Q: The target is an anti-anti-sigma factor from a Moraxellaceae bacterium.

Target sequence: MLKKEALHTPVETELSDDSLTLTIKIVGHFNFELAQEFRSSYEDSPAEIYAIDMRNSEYMDSSALGMLMIMRNLLGNDTIISIVNCTPQIEKILYIARLDKLFDIFSQSPKTINNVHQHPSTN

Starting antibody Fv, numbered sequentially along each chain: VH: QVQLQQSGAELMKPGASVKISCKATGYTYNKGSTEWVKQRPGHGLEWIGEINSYYDLTNYNEKFKGKATFTADTSSNTAYMQLSSLTSEDSAVYYCARPSPYSSTQMYYWGQGTSVTVSS VL: DIKMTQSPSSMYASLGERVTITCKASQDSISIVSWFQQKPGKSPKTLIYRTSSLKDGVPSRFSGSGSGQDYSLTISSLEYEDMGIYYCLQITVLPFTFGSGTKLEIK

Here is the predicted structure of the unmutated complex.
Amino acid sequence: MLKKEALHTPVETELSDDSLTLTIKIVGHFNFELAQEFRSSYEDSPAEIYAIDMRNSEYMDSSALGMLMIMRNLLGNDTIISIVNCTPQIEKILYIARLDKLFDIFSQSPKTINNVHQHPSTN
Amino acid sequence: QVQLQQSGAELMKPGASVKISCKATGYTYNKGSTEWVKQRPGHGLEWIGEINSYYDLTNYNEKFKGKATFTADTSSNTAYMQLSSLTSEDSAVYYCARPSPYSSTQMYYWGQGTSVTVSS
Amino acid sequence: DIKMTQSPSSMYASLGERVTITCKASQDSISIVSWFQQKPGKSPKTLIYRTSSLKDGVPSRFSGSGSGQDYSLTISSLEYEDMGIYYCLQITVLPFTFGSGTKLEIK
């Protein structure tokens, strides 16, 4: 009997203490194999602000772009959704696909997301 | 504070070319696209296209392909638009616009406009 | 191209009135609309981005809403400084397209 490795969850979530911000951490390849887990991560969430953390992902394909578009549509135009800690290659893919028009794309740590709303006012 | 400063008004002859500049200052995140917009009296606002010099991406409205050419100088944070083979239909005010440095929003900041007049 | 049909093309309103300007997209393929104000001889100014987000420094009497094909800009209580031409813009589908504008005049 082959020994199973302990499996790491490919989609991990962290809800802020005030339940306003949901961080969705992608681990490994961001592709169609994550579709069910990715959708489940946000579908019933009470959050008003969403961050997709790409720190542990270096690969993304066209199916992932479609999954992001479904998320945008389901959460509505008013919801703040950011994509953070992208590699330069993933950032370029997102810009080529024009997702920079629909998502806030950052190469920086998510610690500034709660202070960087659609209004760059003082904290 | 973000400021977009455009080059001054131009009086041009038919058949000539003109190059309009748009310099951004106070802009700490330079990954956004510069948008170019045309306004003729009575014709409203018309999108010409965009340039993202950080990713080497351009998109032209098909109507303006062959008329407009975008370039940029990232070291001076300046975008350029050249209009070629000028006619009276090119007489307009031209605007540049850029996104907010804090969110991926298009046309958040606007330049003051550059008037181009093409004499008959 | 996505056509943004802006209504009305012009209007008169009194101080303190609630004003609503609409944009209808020709297709249900857009999701983000911005709104701009332009005064005579001046560049456009962004009022609303991402459909409903108020740009910093814009008075709270301005609001935006909409989804699908139907988008609106509302001024809750009209002031003299609100006179000008208003434009919507969609940025979801290339080429980006503006509405034809609404001229708002005050009695």
């Amino acid at each position: 009997m082959l020994k199973k490795e302990a499996l790491h969850t490919p989609v991990e979530t962290e809800l802020s203490d005030d339940s306003l911000t949901l961080t969705i951490k992608i681990v490994g390849h961001f592709n169609f194999e994550l579709a069910q887990e990715f959708r489940s991560s946000y579908e019933d969430s009470p959050a008003e602000i969403y961050a997709i953390d790409m720190r542990n992902s270096e690969y993304m394909d066209s199916s992932a772009l479609g999954m992001l578009m479904i998320m945008r549509n389901l959460l509505g135009n008013d919801t703040i959704i950011s994509i953070v800690n992208c590699t330069p290659q993933i950032e370029k893919i997102l810009y080529i696909a024009r997702l920079d028009k629909l998502f806030d794309i950052f190469s920086q740590s998510p610690k500034t997301i709660n202070n960087v709303h659609q209004h760059p006012s003082t904290n | 504070q973000v400021q977009l400063q455009q080059s001054g008004a131009e009086l041009m002859k038919p058949g000539a070319s003109v190059k309009i500049s748009c310099k951004a200052t106070g802009y700490t995140y330079n990954k956004g696209s510069t948008e170019w917009v045309k306004q003729r009296p009575g014709h409203g606002l018309e999108w010409i296209g965009e340039i993202n010099s950080y990713y080497d991406l351009t998109n032209y409205n098909e109507k303006f392909k062959g008329k407009a050419t975008f370039t940029a100088d990232t070291s001076s944070n300046t975008a350029y638009m050249q209009l070629s083979s000028l006619t009276s239909e090119d007489s307009a005010v031209y605007y540049c616009a850029r996104p907010s440095p804090y969110s991926s929003t298009q046309m958040y900041y606007w330049g003051q406009g550059t008037s181009v007049t093409v004499s008959s | 191209d996505i056509k943004m049909t802006q209504s009305p093309s012009s209007m008169y309103a009194s101080l303190g009135e609630r004003v609503t300007i609409t944009c209808k997209a020709s297709q249900d393929s857009i999701s983000i609309v911005s709104w701009f104000q332009q005064k005579p001889g001046k560049s456009p100014k962004t009022l609303i981005y991402r459909t409903s987000s108020l740009k910093d420094g814009v008075p709270s009497r301005f609001s935006g809403s909409g989804s699908g094909q139907d988008y609106s800009l509302t001024i809750s209580s009209l002031e003299y400084e609100d006179m000008g031409i208003y434009y919507c813009l969609q940025i979801t589908v290339l080429p980006f397209t503006f509405g034809s504008g609404t001229k708002l005049e005050i009695k």

A: Every structure and effect here comes from comparing computed predictions, not from measurement.

Q: What happens to binding if we go with VH Y55->R?

A: Predicted binding gets much weaker. In CDR-H2, Y55 hydrogen-bonds to target E91 and rests against E91, K92 and Y95 on a helix. Arginine yields no reliable pose, perhaps because it gives up the flat ring and brings positive charge near K92.

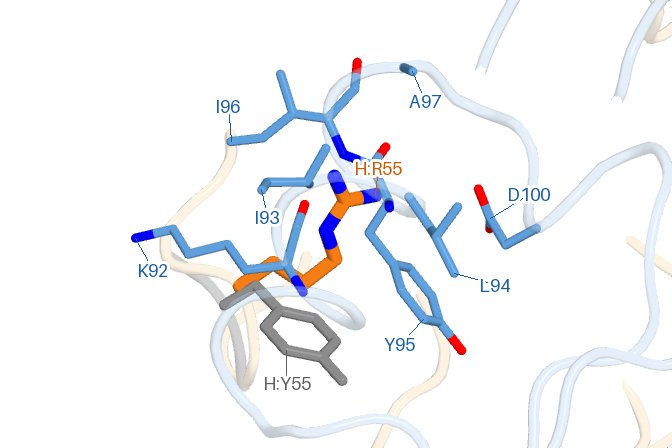
VH Y55->R laid onto the earlier pose near target K92, Y95 and I96, with the old side chain gray, the new one orange and target residues blue. Dashes in these pictures mark polar contacts in a single prediction; the discussion ignores those that don't recur across predictions.

Q: Does VL R50->N confer improved recognition of the target?

A: No, predicted recognition worsens sharply. R50 in CDR-L2 forms a salt bridge with target D104. Asparagine is shorter and neutral, so it cannot supply that charge pairing, which may be why the complex is no longer modelled with confidence.

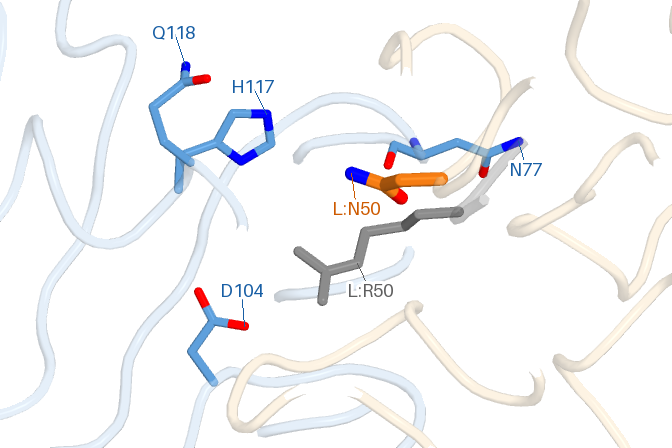
VL R50->N with target N77, D104, H117 and Q118.

Q: Assuming the VL Y49->W variant were built, would it beat the parent sequence, the best so far, at binding the target?

A: Most likely, yes, by the prediction, and it becomes the parent sequence. Neither residue at this framework position touches the target steadily. Elsewhere, VL I30 gains packing against target N73, while VH S104 loses a hydrogen bond to the target F103 backbone. The larger ring may act indirectly on nearby loops.

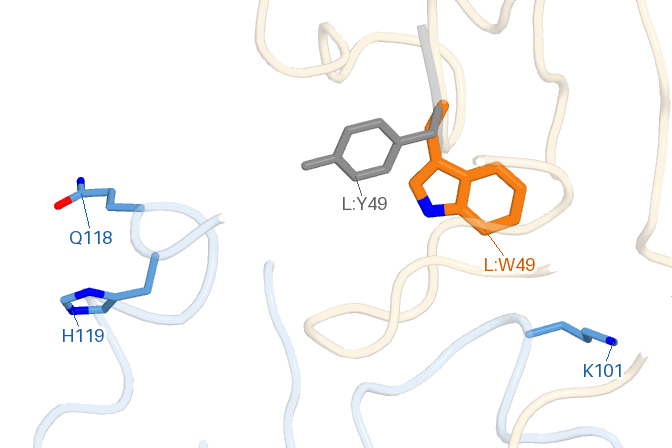
VL Y49->W with target K101, Q118 and H119.

Q: True or false: with VL L94->R, the binder no longer binds the target as well as the parent sequence.

A: True, it is predicted to bind far less well. L94 in CDR-L3 lies against target R98. Arginine leaves no dependable pose, plausibly because it sets one positive charge against another.

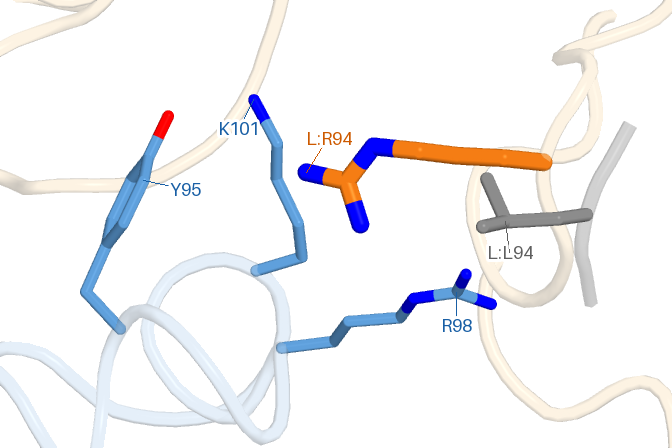
VL L94->R with target Y95, R98 and K101.

Q: How would you describe the impact of VL I91->E on binding?

A: Strongly negative, in the prediction. I91 in CDR-L3 only grazes target K101, and with glutamate the placement becomes uncertain. An acid near lysine might seem attractive, but VH E35 and E50 already pair with K101 in the starting design, so another could overcrowd the site with negative charge.

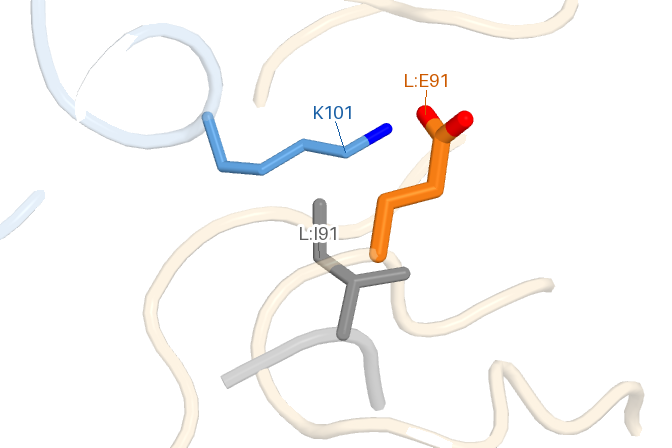
VL I91->E with target K101.

Q: What happens if we go with VH Y55->R again, now alongside VL W49?

A: Modelled binding again gets much weaker. Tyrosine still has its hydrogen bond to target E91 and its packing along that helix, and arginine again gives no trustworthy pose. W49 does not compensate.

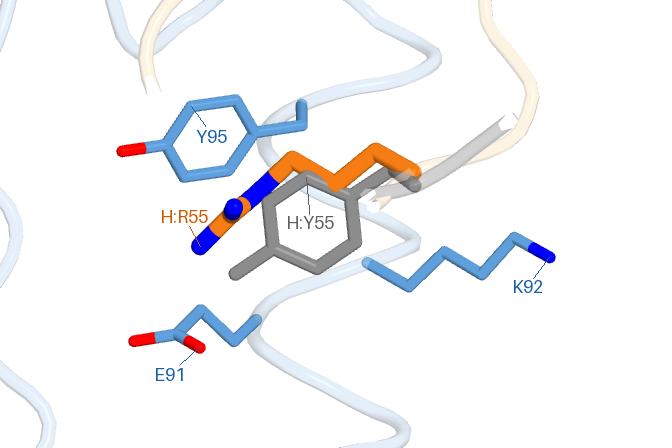
VH Y55->R laid onto the earlier pose with target E91, K92 and Y95.

Q: Does VH K31->Y confer improved recognition of the target?

A: No, recognition is expected to be far worse. K31 in CDR-H1 lies against target E91 and forms a salt bridge with it. With tyrosine, no clear binding mode emerges, suggesting that a bulky neutral ring is a poor replacement for the flexible, positive lysine.

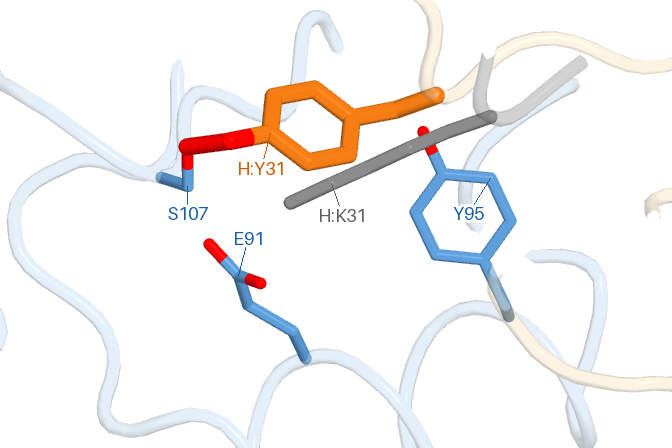
VH K31->Y with target E91, Y95 and S107.

Q: If the VL F96->L variant were built, would it outdo the parent sequence?

A: Most likely, yes; predicted binding improves, and L96 joins W49 in the parent sequence. F96 in CDR-L3 presses on target R98 and K101, whereas leucine only brushes R98. Meanwhile, the VL I91 backbone gains a hydrogen bond to R98, and VH K31 gains one to target S107. The smaller hydrophobic side chain may let its neighbors settle more favorably.

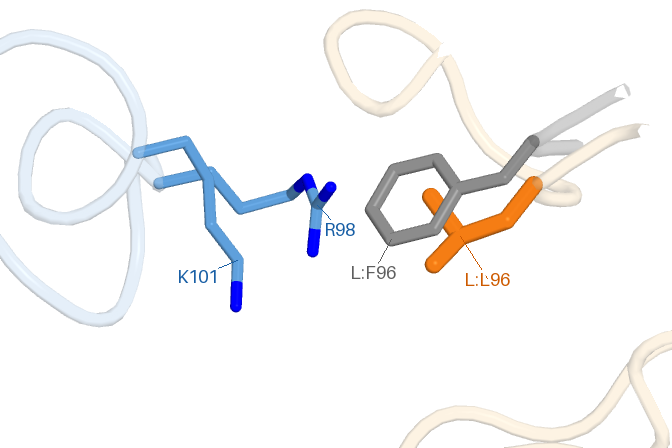
VL F96->L with target R98 and K101.

Q: True or false: VH Y55->N leaves the binder weaker than the parent sequence.

A: True, much weaker in the prediction, with no convincing pose. Asparagine can make hydrogen bonds, but lacks tyrosine's reach toward target E91 and its broad surface against K92 and Y95. Since both a long charged replacement and a short neutral one fare badly, the ring itself probably matters.

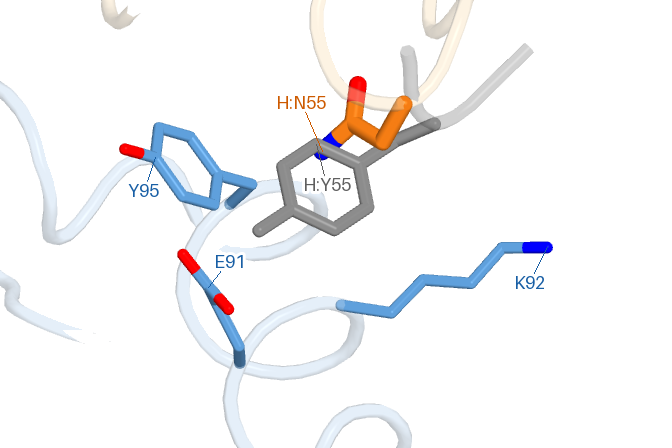
VH Y55->N with target E91, K92 and Y95.

Q: How would you describe the impact of VH Y29->V?

A: Negligible, as predicted. Neither tyrosine nor valine at this CDR-H1 position keeps a steady contact with the target in this pose, so there seems little to lose or gain. The parent sequence retains Y29.

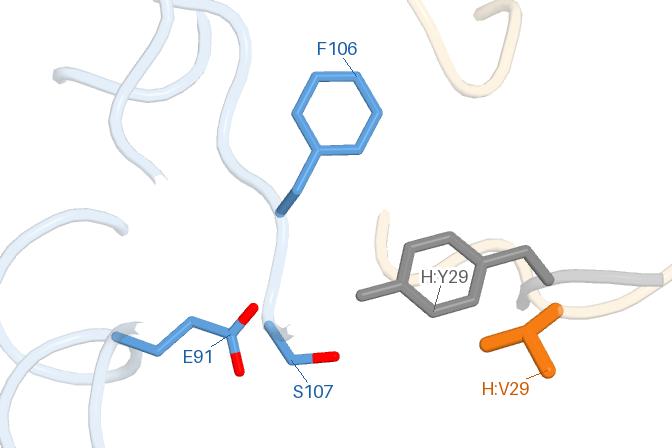
VH Y29->V with target E91, F106 and S107.

Q: What happens to binding with VL S31->G?

A: Nothing really; the prediction is roughly unchanged. This CDR-L1 residue hydrogen-bonds to target N77 through its backbone, which glycine does too. VH S104 adds hydrogen bonds to the backbone of target F103 and I105, and VL I91 packs against K101, but without net benefit. S31 stays.

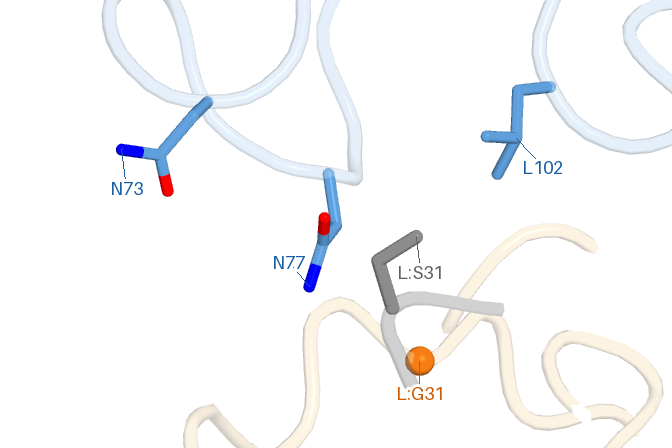
VL S31->G with target N73, N77 and L102.

Q: Does VH S100->L improve recognition of the target?

A: No, predicted recognition worsens. Neither serine nor leucine at this CDR-H3 position holds a steady target contact, so the contacts don't explain the drop. A larger side chain might disturb the loop's shape.

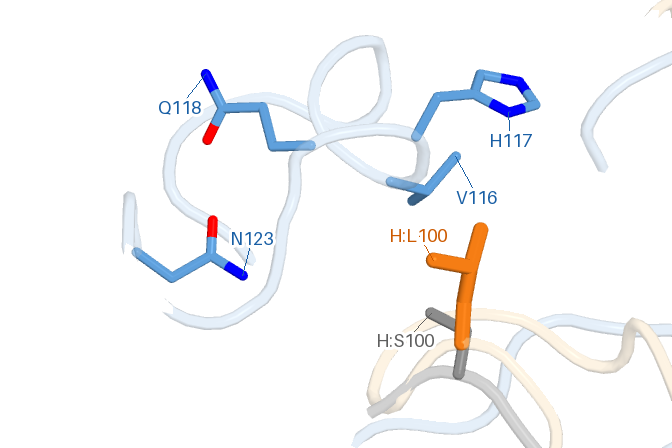
VH S100->L with target V116, H117, Q118 and N123.

Q: Assuming the VH Q106->G variant were built, would it beat the parent sequence?

A: Probably not; it is predicted to fall far short. Q106 in CDR-H3 sits against target K101, and the glycine variant cannot be placed reliably. Removing the side chain takes away that packing and may also loosen the loop.

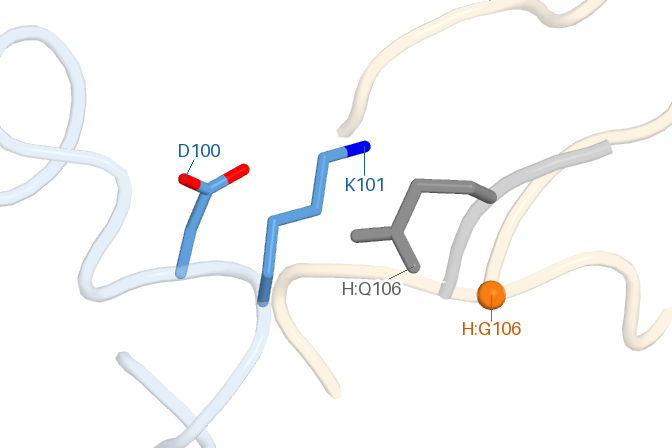
VH Q106->G with target D100 and K101.

Q: True or false: with VH Y102->T, the binder no longer matches the parent sequence.

A: True, it is expected to bind less well. Y102 in CDR-H3 leans on T122 near the target's C-terminus, while threonine makes only a glancing contact with target F106. The shorter side chain seems unable to replace the ring's packing.

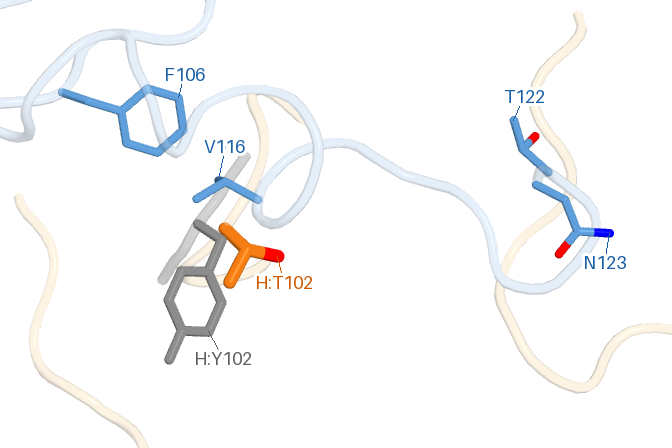
VH Y102->T with target F106, V116, T122 and N123.

Q: How would you describe the impact of VH S100->Q on binding?

A: Negative, according to the prediction. Like serine, glutamine has no lasting target contact, and new packing between VL I30 and target M69 does not offset the loss. With both hydrophobic leucine and polar glutamine doing worse, size is a likelier problem than polarity.

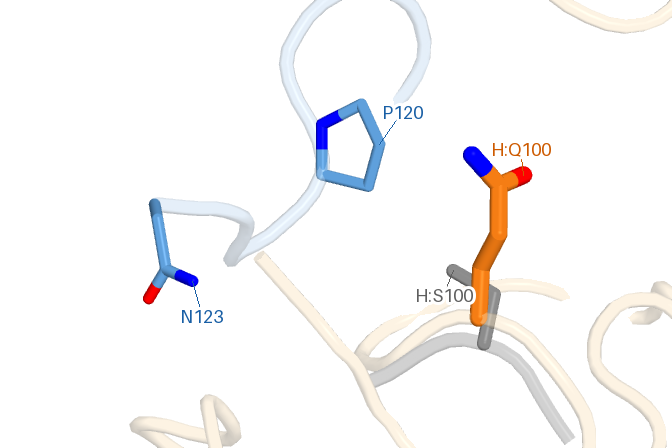
VH S100->Q with target P120 and N123.

Q: What happens to binding if we go with VL P95->Q?

A: Predicted binding improves greatly, and the substitution is kept. P95 in CDR-L3 has no steady target contact, and glutamine only skims target R98, but the pose shifts. VH N59 now packs against R98, VH S103 hydrogen-bonds to target D104, and VH S104 to the target D100 backbone. Hydrogen bonds from VL S31, S52 and I91 to target N77, D78 and R98, respectively, disappear. Removing proline's constraint may let the loop, and with it the antibody, sit differently.

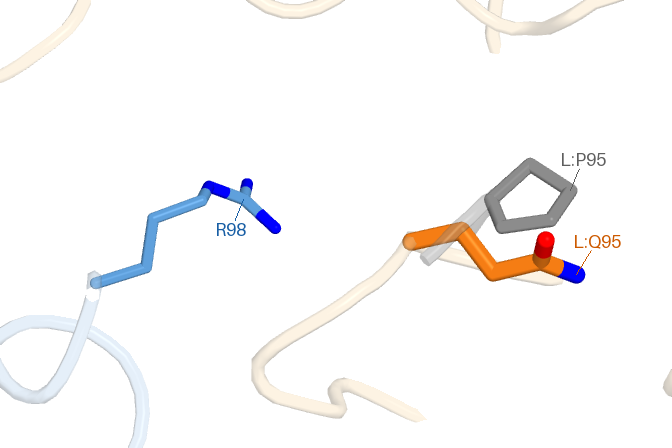
VL P95->Q near target R98, with the old binder laid onto the new pose.

Q: Which design comes out best overall?

A: The one carrying VL Y49->W/P95->Q/F96->L. It has a confidently modelled interface and is predicted to bind far better than the start.

Its sequence: VH: QVQLQQSGAELMKPGASVKISCKATGYTYNKGSTEWVKQRPGHGLEWIGEINSYYDLTNYNEKFKGKATFTADTSSNTAYMQLSSLTSEDSAVYYCARPSPYSSTQMYYWGQGTSVTVSS VL: DIKMTQSPSSMYASLGERVTITCKASQDSISIVSWFQQKPGKSPKTLIWRTSSLKDGVPSRFSGSGSGQDYSLTISSLEYEDMGIYYCLQITVLQLTFGSGTKLEIK

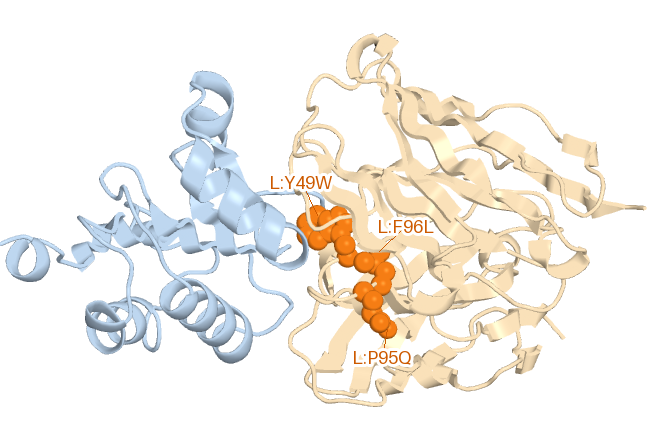
The whole final complex, with the target pale blue, the binder pale orange and side chains that differ from the start as orange spheres.

Q: What does this target want from a binder?

A: At the target helix bearing E91, K92 and Y95, the predictions favor aromatic VH Y55 and positive VH K31, with hydrophobic VH L57 against Y95 and I96. Target K101 pairs with acidic VH E35 and E50, the latter also reaching R98. CDR-H3 hydrogen-bonds to target D104 and nearby backbone through S103 and S104, while VL I30, I32 and V93 supply hydrophobic packing around target M69 and L102. Apart from Y55 and K31, these roles rest on modelled contacts alone.

The predictions also favor keeping nonpolar VL I91 and L94, small VH S100, and the side chains of VH Y102 and Q106. VL R50 is preferred over asparagine in the starting pose, though in the final one it packs against target D78 instead of pairing with D104.

They disfavor positive charge beside target R98, an extra acid beside K101, and loss of the VH Y55 ring. The predicted gains come from VL W49, Q95 and L96, which touch the target little or not at all and probably help by positioning the residues that do.